# Mutating a minibinder against a Lysobacter antitoxin domain protein

The target was the antitoxin Xre/MbcA/ParS-like toxin-binding domain-containing protein from Lysobacter ruishenii.

Target sequence: MDGADGTASEVAPGEVLAKAVGRAAAWLGLSDQELLQALELQAPSGELEAGSTAWHSALSLIHLAYRLEHLAGDQHGAQQWLRGSNVGLGRPPIERLVEPGGASALLDYTHTFYR

Starting binder: QSKLEKLADKFFNKLMKILKEYKKSGDSSKAAAKLTKLYNEFDSDIDKLIDDDDDDDDDDDDELAFAFRLWFIFTLLIIYILQYLLKLLKKKKQ

This is the structural model for those sequences.
Amino acid sequence: MDGADGTASEVAPGEVLAKAVGRAAAWLGLSDQELLQALELQAPSGELEAGSTAWHSALSLIHLAYRLEHLAGDQHGAQQWLRGSNVGLGRPPIERLVEPGGASALLDYTHTFYR
Amino acid sequence: QSKLEKLADKFFNKLMKILKEYKKSGDSSKAAAKLTKLYNEFDSDIDKLIDDDDDDDDDDDDELAFAFRLWFIFTLLIIYILQYLLKLLKKKKQ
């Protein structure tokens, strides 16, 4: 515990997002490395800076998890969608997700399926 | 009323209280701090509900799915509000 410097009432908004995207990634079945790649981070961070690439990618990833739950019906379906073949993308979506801008690109791609 | 419905009511009521105080005060920094604390409490309570439900009732899949959707919705709502408040704070410092 290294929180002796801060109190629970002073948790910054970037810490909220870092925790939230961690839960979304776990729900999607992402490894720690896949999450770091999706956020374009070299190492885990307990706080994401507002306006940073990692912040925007984290928001997109959380949105994607929610959308995939809706589209696929459950957690297993969402995980299968990420790792299965995808004709529209030409490769499994997970391969795009771990590239720069992947979460946003997948969010845009899945929007075309949204009725 | 289920445990999840009670949790949802609790946290949305607390959220509305914070927003009403913000509307009166205009204090973006205080509102952001309170929202952050509220989210941490919410996230922790969701974890406890998920852990508590894993083997007791005969069919909890719907409740787990509902808990996760509640978590997604509340998380997105809080983060978007926090993002808005942070933009106001950056603008004020200029």
């Amino acid at each position: 515990m290294d929180g002796a410097d801060g109190t629970a009432s002073e948790v910054a908004p970037g810490e909220v997002l870092a925790k939230a995207v961690g839960r979304a990634a776990a729900w999607l079945g992402l490894s720690d490395q896949e999450l770091l790649q999706a956020l374009e981070l070299q190492a885990p961070s307990g706080e994401l800076e507002a306006g940073s690439t990692a912040w925007h990618s984290a928001l997109s990833l959380i949105h994607l998890a929610y959308r995939l739950e809706h589209l696929a019906g459950d957690q297993h379906g969402a995980q299968q969608w990420l790792r299965g073949s995808n004709v529209g993308l030409g490769r499994p979506p997970i391969e795009r997700l771990v590239e720069p801008g992947g979460a946003s690109a997948l969010l845009d791609y899945t929007h075309t399926f949204y009725r | 009323q289920s445990k999840l419905e009670k949790l949802a009511d609790k946290f949305f009521n607390k959220l509305m209280k914070i927003l009403k105080e913000y509307k009166k005060s205009g204090d973006s920094s205080k509102a952001a701090a309170k929202l952050t604390k509220l989210y941490n409490e919410f996230d922790s309570d969701i974890d406890k509900l998920i852990d508590d439900d894993d083997d007791d009732d005969d069919d909890d899949d719907d409740e787990l799915a509902f808990a996760f959707r509640l978590w997604f919705i509340f998380t997105l709502l809080i983060i978007y509000i926090l993002q808005y408040l942070l933009k106001l704070l950056k603008k004020k410092k200029q």

All structures and outcomes here were predicted rather than measured, and real binding may differ.

1. With K37S/D43E/L76K/L82N, the binder's engagement with the target was predicted to be impaired, so the starting design remained our baseline. Binder D43 had formed salt bridges with target K19 and R23, L76 had rested against target I62 and H63, and L82 against P13 and V16. The mutant had no reliable placement. Making both leucines polar was a plausible cause, though no mutation was isolated.

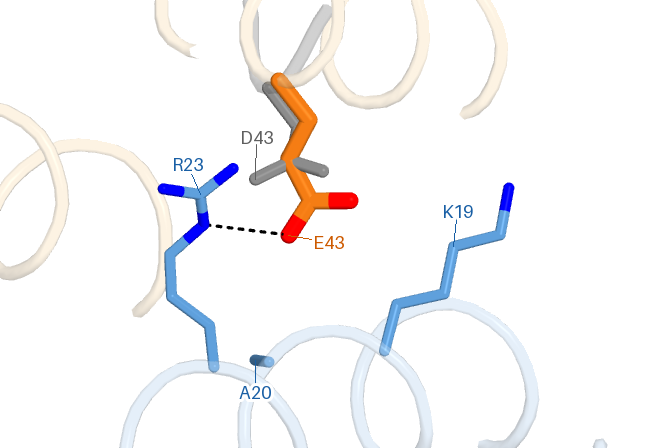
D43E beside target K19, A20 and R23, with the old side chain gray, the new one orange and target residues blue. Here and below, any dashes link polar atoms that lie close in one sampled model; the text follows the consensus of the predictions, so the two can differ.

2. For I79V, we expected stronger binding than the baseline's. On the binder's third helix, isoleucine had touched target V16, L17 and L59. Valine gave up V16 and picked up W55, while binder T75 reached target I62. Being one carbon smaller may have let the helix settle more comfortably. This became the baseline.

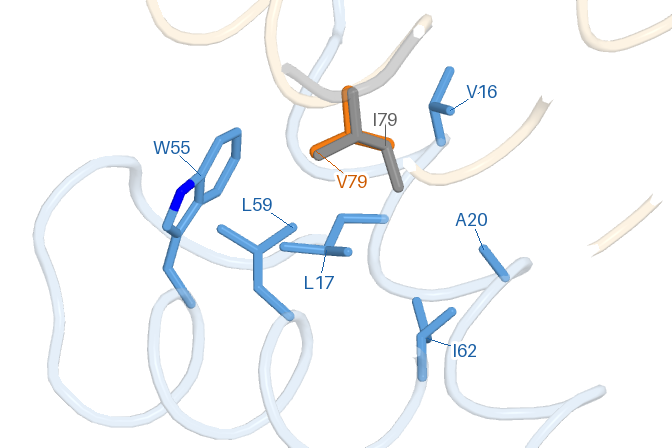
I79V among target V16, L17, W55 and L59.

3. The predicted change in binding for L82K was a large decrease. Leucine had covered target P13 and V16, and with lysine the complex could not be modelled with confidence. That nonpolar patch probably offered nothing to offset a charge, and we kept leucine.

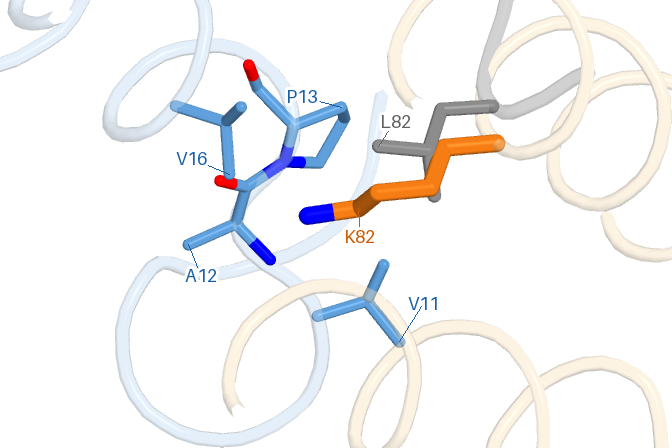
L82K near target P13 and V16.

4. The computed affinity of F72E came out far behind the baseline's. The binder's phenylalanine had lain against target A24, W27, A65 and Y66, whereas glutamate gave no dependable arrangement. Burying a carboxylate among those methyl groups and rings was likely costly, and the mutation was dropped.

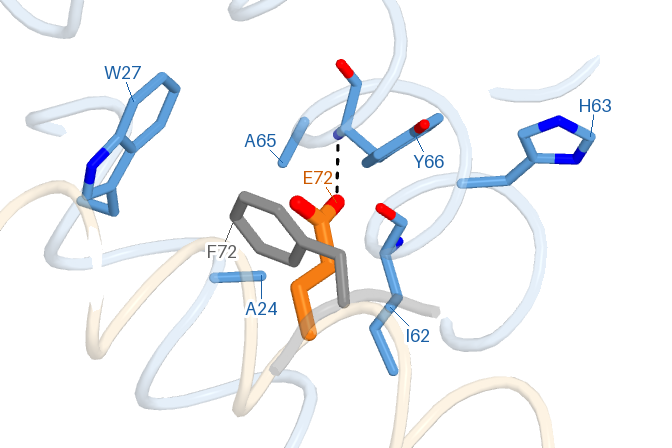
F72E facing target A24, W27, A65 and Y66.

5. F72L made predicted binding weaker. Leucine still met target A65 and Y66 but lost A24 and W27. The hydrophobic character suited the site, yet in this binder the smaller side chain apparently covered too little of it. Phenylalanine stayed for now.

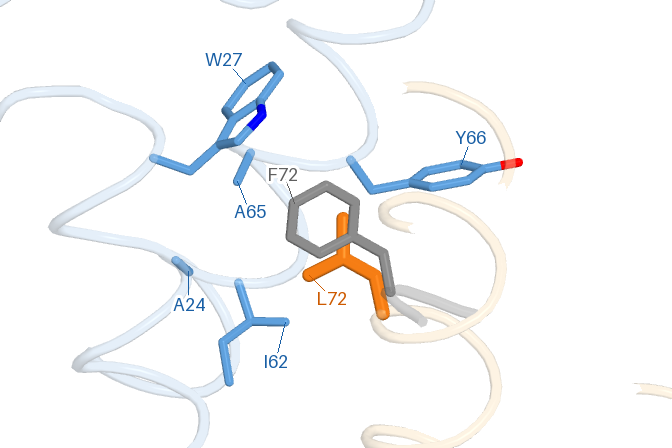
F72L with target A24, W27, A65 and Y66.

6. In the Y39A/L77Y design, the modelled hold on the target was much weaker. Y39, on the binder's second helix, had leaned on target V16, while L77 had no consistent partner. The mutant's position was uncertain. Removing the ring at 39 may have left a gap, but the added bulk at 77 could also have mattered. Neither was kept.

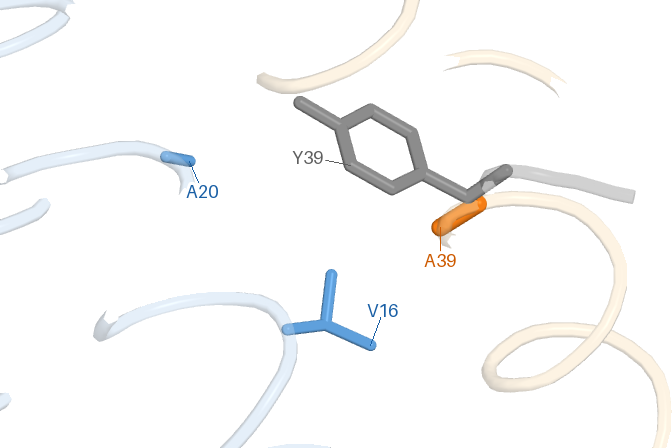
Y39A opposite target V16 and A20.

7. With L82F, engagement was predicted to suffer, and the baseline stood. Leucine's contacts with target P13 and V16 gave way to an unresolved binding mode. Since phenylalanine is also nonpolar, this suggested that shape mattered here as well as hydrophobicity.

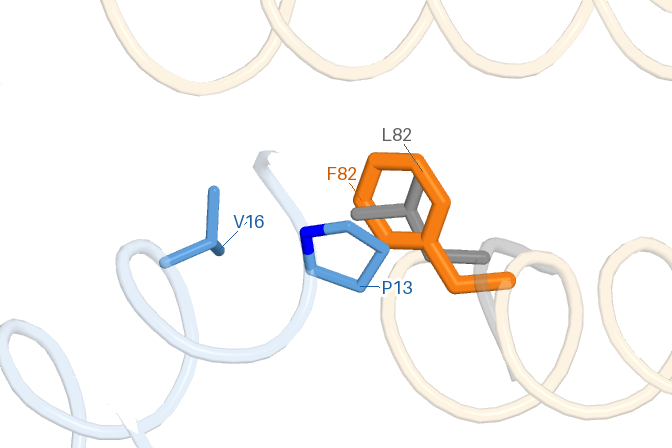
L82F beside target P13 and V16.

8. For Y39W, we expected much stronger binding. Where tyrosine had met only target V16, tryptophan spread across V16, K19 and A20. Its broader ring probably covered more of the target helix, including the aliphatic stem of the lysine. Binder L76 also gained target Y66, although R69 stopped nestling against target E69 and T75 left I62. We carried this design forward.

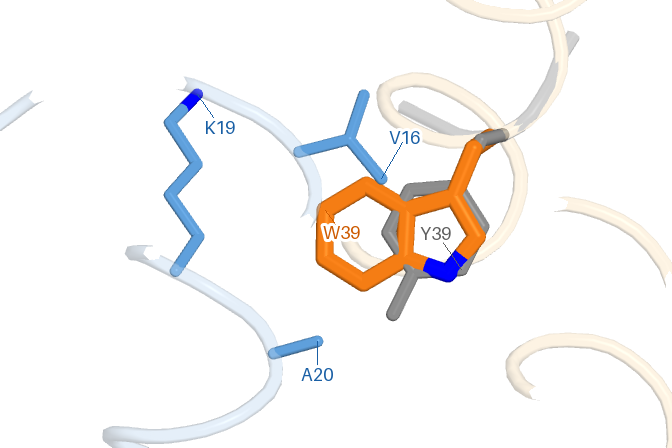
Y39W against target V16, K19 and A20.

9. The predicted effect of A33H/D43E/D47L/F72Y was a steep fall in binding. Binder D43 and D47 had both paired with target R23, and F72 had touched W27, A65 and Y66. No trustworthy complex emerged. Losing the charge at 47 or pushing a hydroxyl into the site around 72 could have contributed, but we could not separate the mutations and kept none.

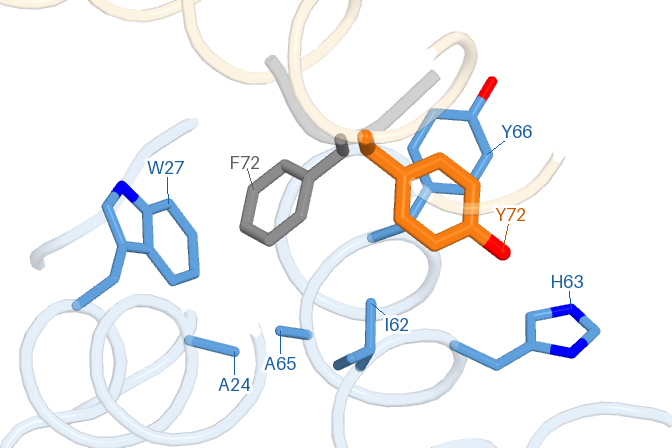
F72Y near target W27, A65 and Y66.

10. The modelled affinity of L82M fell well short of the baseline's. Leucine by now touched only target P13, and methionine reached both P13 and V16, while binder L76 lost target Y66. These contacts did not readily explain so large a drop. We retained leucine, perhaps a better fit than the more flexible methionine.

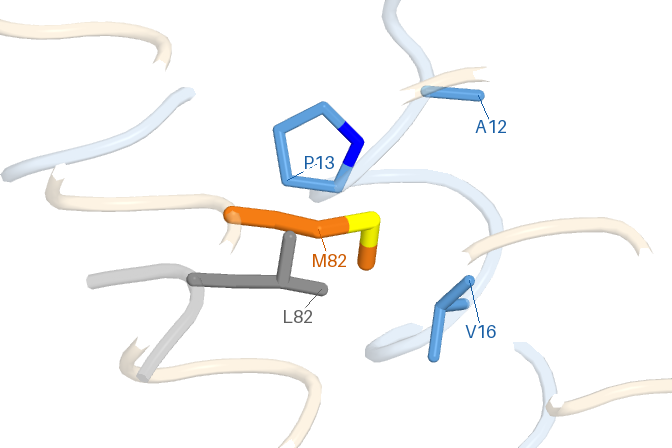
L82M next to target A12, P13 and V16.

11. D43W/F68W/W71F/K93L made computed binding much weaker and was set aside. At binder 43, the salt bridge to target R23 was replaced by nonpolar contact with K19 and R23 and a backbone hydrogen bond to R23. W68 added R23 to its contact with target W27, F71 kept A20 and R23, and L93 stayed off the interface. Elsewhere, binder F72 and V79 gained target A24 and W55, while T36 and L76 lost V16 and Y66. The new aromatic contacts may have been a poor trade for the charge pair, though no single cause was established.

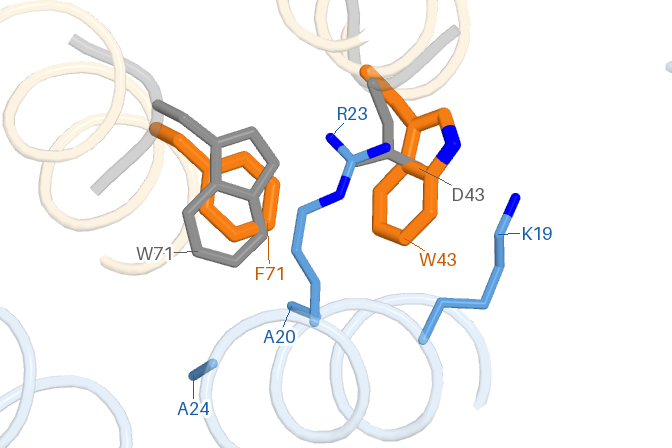
D43W and W71F around target K19, A20, R23 and A24.

12. In the I50T design, the predicted hold was far weaker, so isoleucine stayed. Both side chains only grazed target R23, yet binder L76 lost target Y66 and Y80 lost L59. The effect may have been indirect, since threonine is more polar and could have unsettled the packing of the binder's own helices.

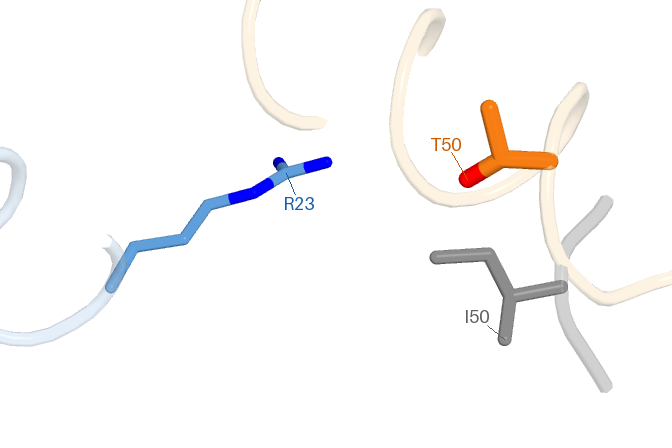
I50T near target R23.

13. With W39F/D47E, engagement was expected to be badly impaired. Binder W39 had spanned target V16, K19 and A20, and D47 had paired with R23. The mutant could not be placed with any certainty. A smaller ring being worse would agree with design 8, though the longer acid might also have been at fault. The baseline was unchanged.

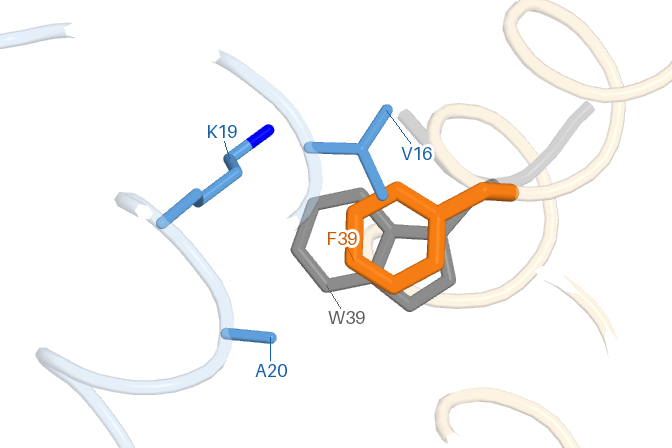
W39F opposite target V16, K19 and A20.

14. For F12N/F68D, we expected stronger binding. Binder position 12, on the first helix, had no steady target contact either way. D68 preserved phenylalanine's contact with target W27 and added a hydrogen bond, plausibly accepted from the indole NH. Binder A32 also reached target P13, D43 gained a backbone hydrogen bond to R23, and K90 paired with E49, while L76 lost Y66. Credit could not be divided, and both mutations entered the baseline.

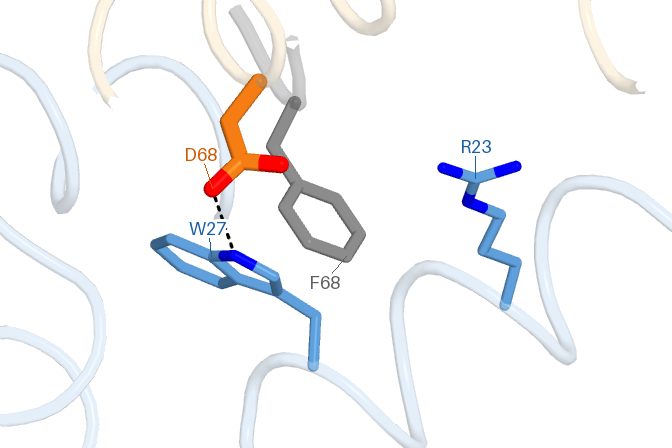
F68D beside target R23 and W27.

15. The predicted change in binding for Q83D was essentially none. Like glutamine, aspartate touched and hydrogen-bonded to target W55, and it also met L59. Binder L76 regained target Y66 and Y80 hydrogen-bonded to H63, but the A32 contact and K90 salt bridge disappeared. Gains and losses may have cancelled, and we stayed with the baseline.

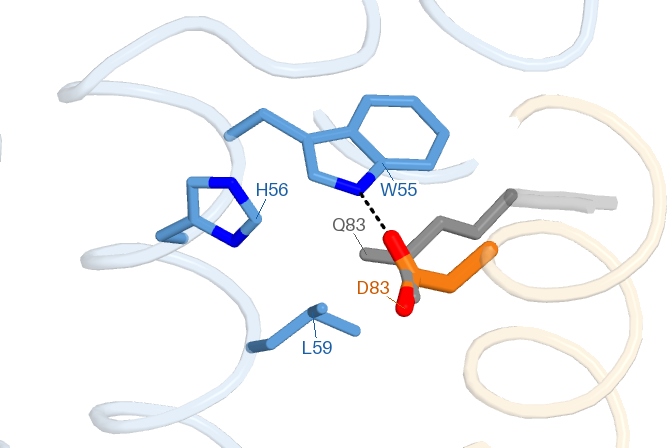
Q83D with target W55, H56 and L59.

16. The computed affinity of A32I/F72L/Y80Q/Q83D came out ahead, making it the new baseline. Binder I32 kept the contact with target P13 using a larger nonpolar side chain. L72 held W27, A65 and Y66 and added E69. Q80 only brushed H63, where tyrosine had rested on L59, and D83 now touched L59 while still hydrogen-bonding to W55. Binder L76 and V79 gained target Y66 and I62, whereas D43's backbone bond, K90's salt bridge and L86's contact with A50 were lost. F72L alone had fared worse and Q83D alone had been neutral, so the gain probably depended on the other mutations or on the changed context.

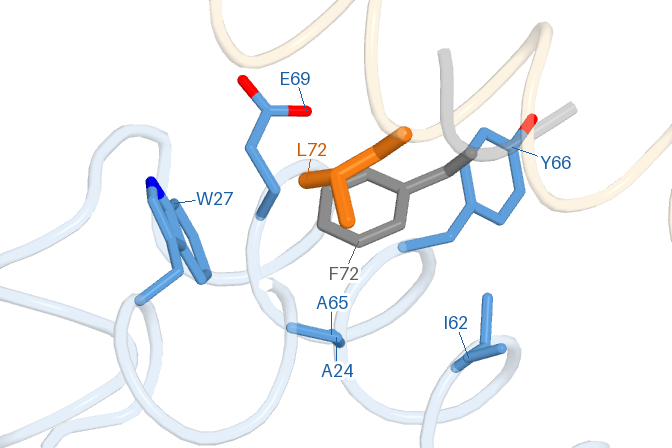
F72L among target W27, A65, Y66 and E69.

17. I73A/L76A made no appreciable difference to predicted binding. Binder A73 still touched target Y66. A76 lost I62 but kept H63 and Y66, adding a backbone hydrogen bond to H63. The helix apparently lay close enough for small side chains to serve, but without a gain we kept the baseline.

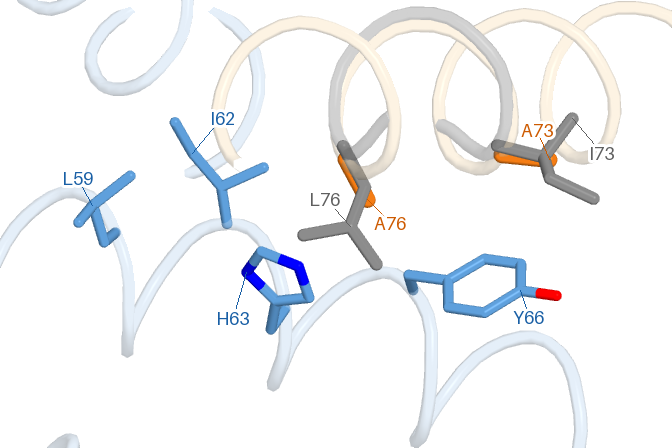
I73A and L76A facing target I62, H63 and Y66.

18. In the N40L/L76A design, the modelled hold was about the same, and again the baseline stood. Binder position 40 traded a hydrogen bond with target K19 for nonpolar contact with V11, while D43 picked up a salt bridge to K19, perhaps compensating. A76 behaved as in the previous design.

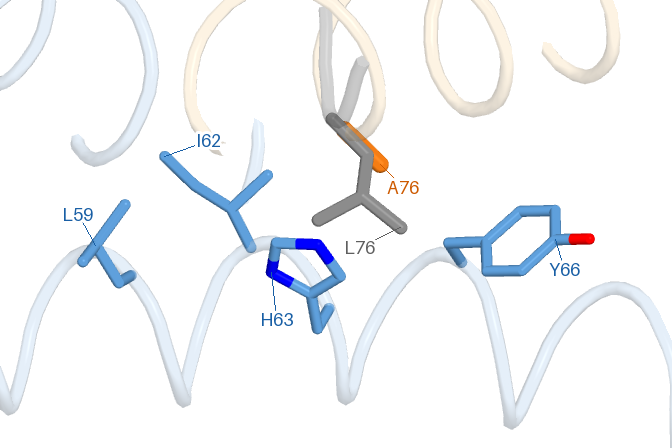
L76A near target I62, H63 and Y66.

19. With N40K/L72R/L76I/D83F, engagement was predicted to be severely impaired, and no convincing complex was found. Binder K40 put a positive charge where asparagine had bonded to target K19, and R72 put another into the largely nonpolar site by W27, A65 and Y66. I76 changed the branching next to I62 and H63, and F83 removed the side chain that could hydrogen-bond to W55. Any of these might have hurt, and none was kept.

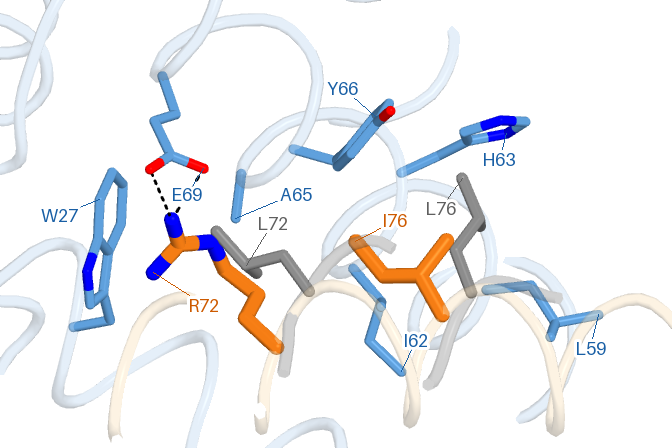
L72R and L76I with target W27, I62, H63, A65 and Y66.

Design 16 was the best overall, with a confidently modelled interface and predicted binding far stronger than at the start. It carried F12N/A32I/Y39W/F68D/F72L/I79V/Y80Q/Q83D.

Final binder: QSKLEKLADKFNNKLMKILKEYKKSGDSSKAIAKLTKLWNEFDSDIDKLIDDDDDDDDDDDDELAFADRLWLIFTLLIVQILDYLLKLLKKKKQ

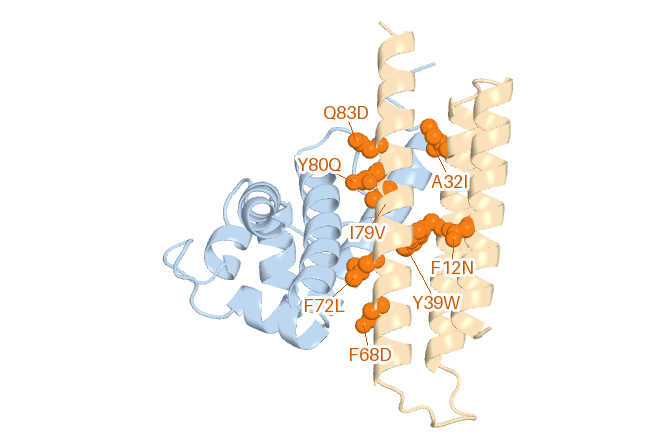
The final complex, with the target pale blue, the binder pale orange and side chains that differ from the start as orange spheres.

So what did this target want? The predictions favored a well-fitted hydrophobic face across the binder's second and third helices. The clearest gains came from tryptophan at binder 39, over target V16, K19 and A20, and from a compact valine at 79, near L17 and L59. Binder W71 covered target A20, R23 and A24, and I32 met P13. Position 72 suited phenylalanine or, in the right context, leucine, while 73 and 76 tolerated alanine.

Around that face, the favored design placed aspartates at binder 43 and 47 against target R23, and R69 against target E69. It also offered hydrogen-bond partners to the target's tryptophans, D68 for W27 and D83 for W55, with glutamine serving about as well at 83.

The predictions argued against charge at binder 72, against threonine at 50 despite its marginal contact, and against every replacement tried for L82. Designs that shrank the ring at 39 or replaced either aspartate facing R23 also fared worse, although those mutations always came with others.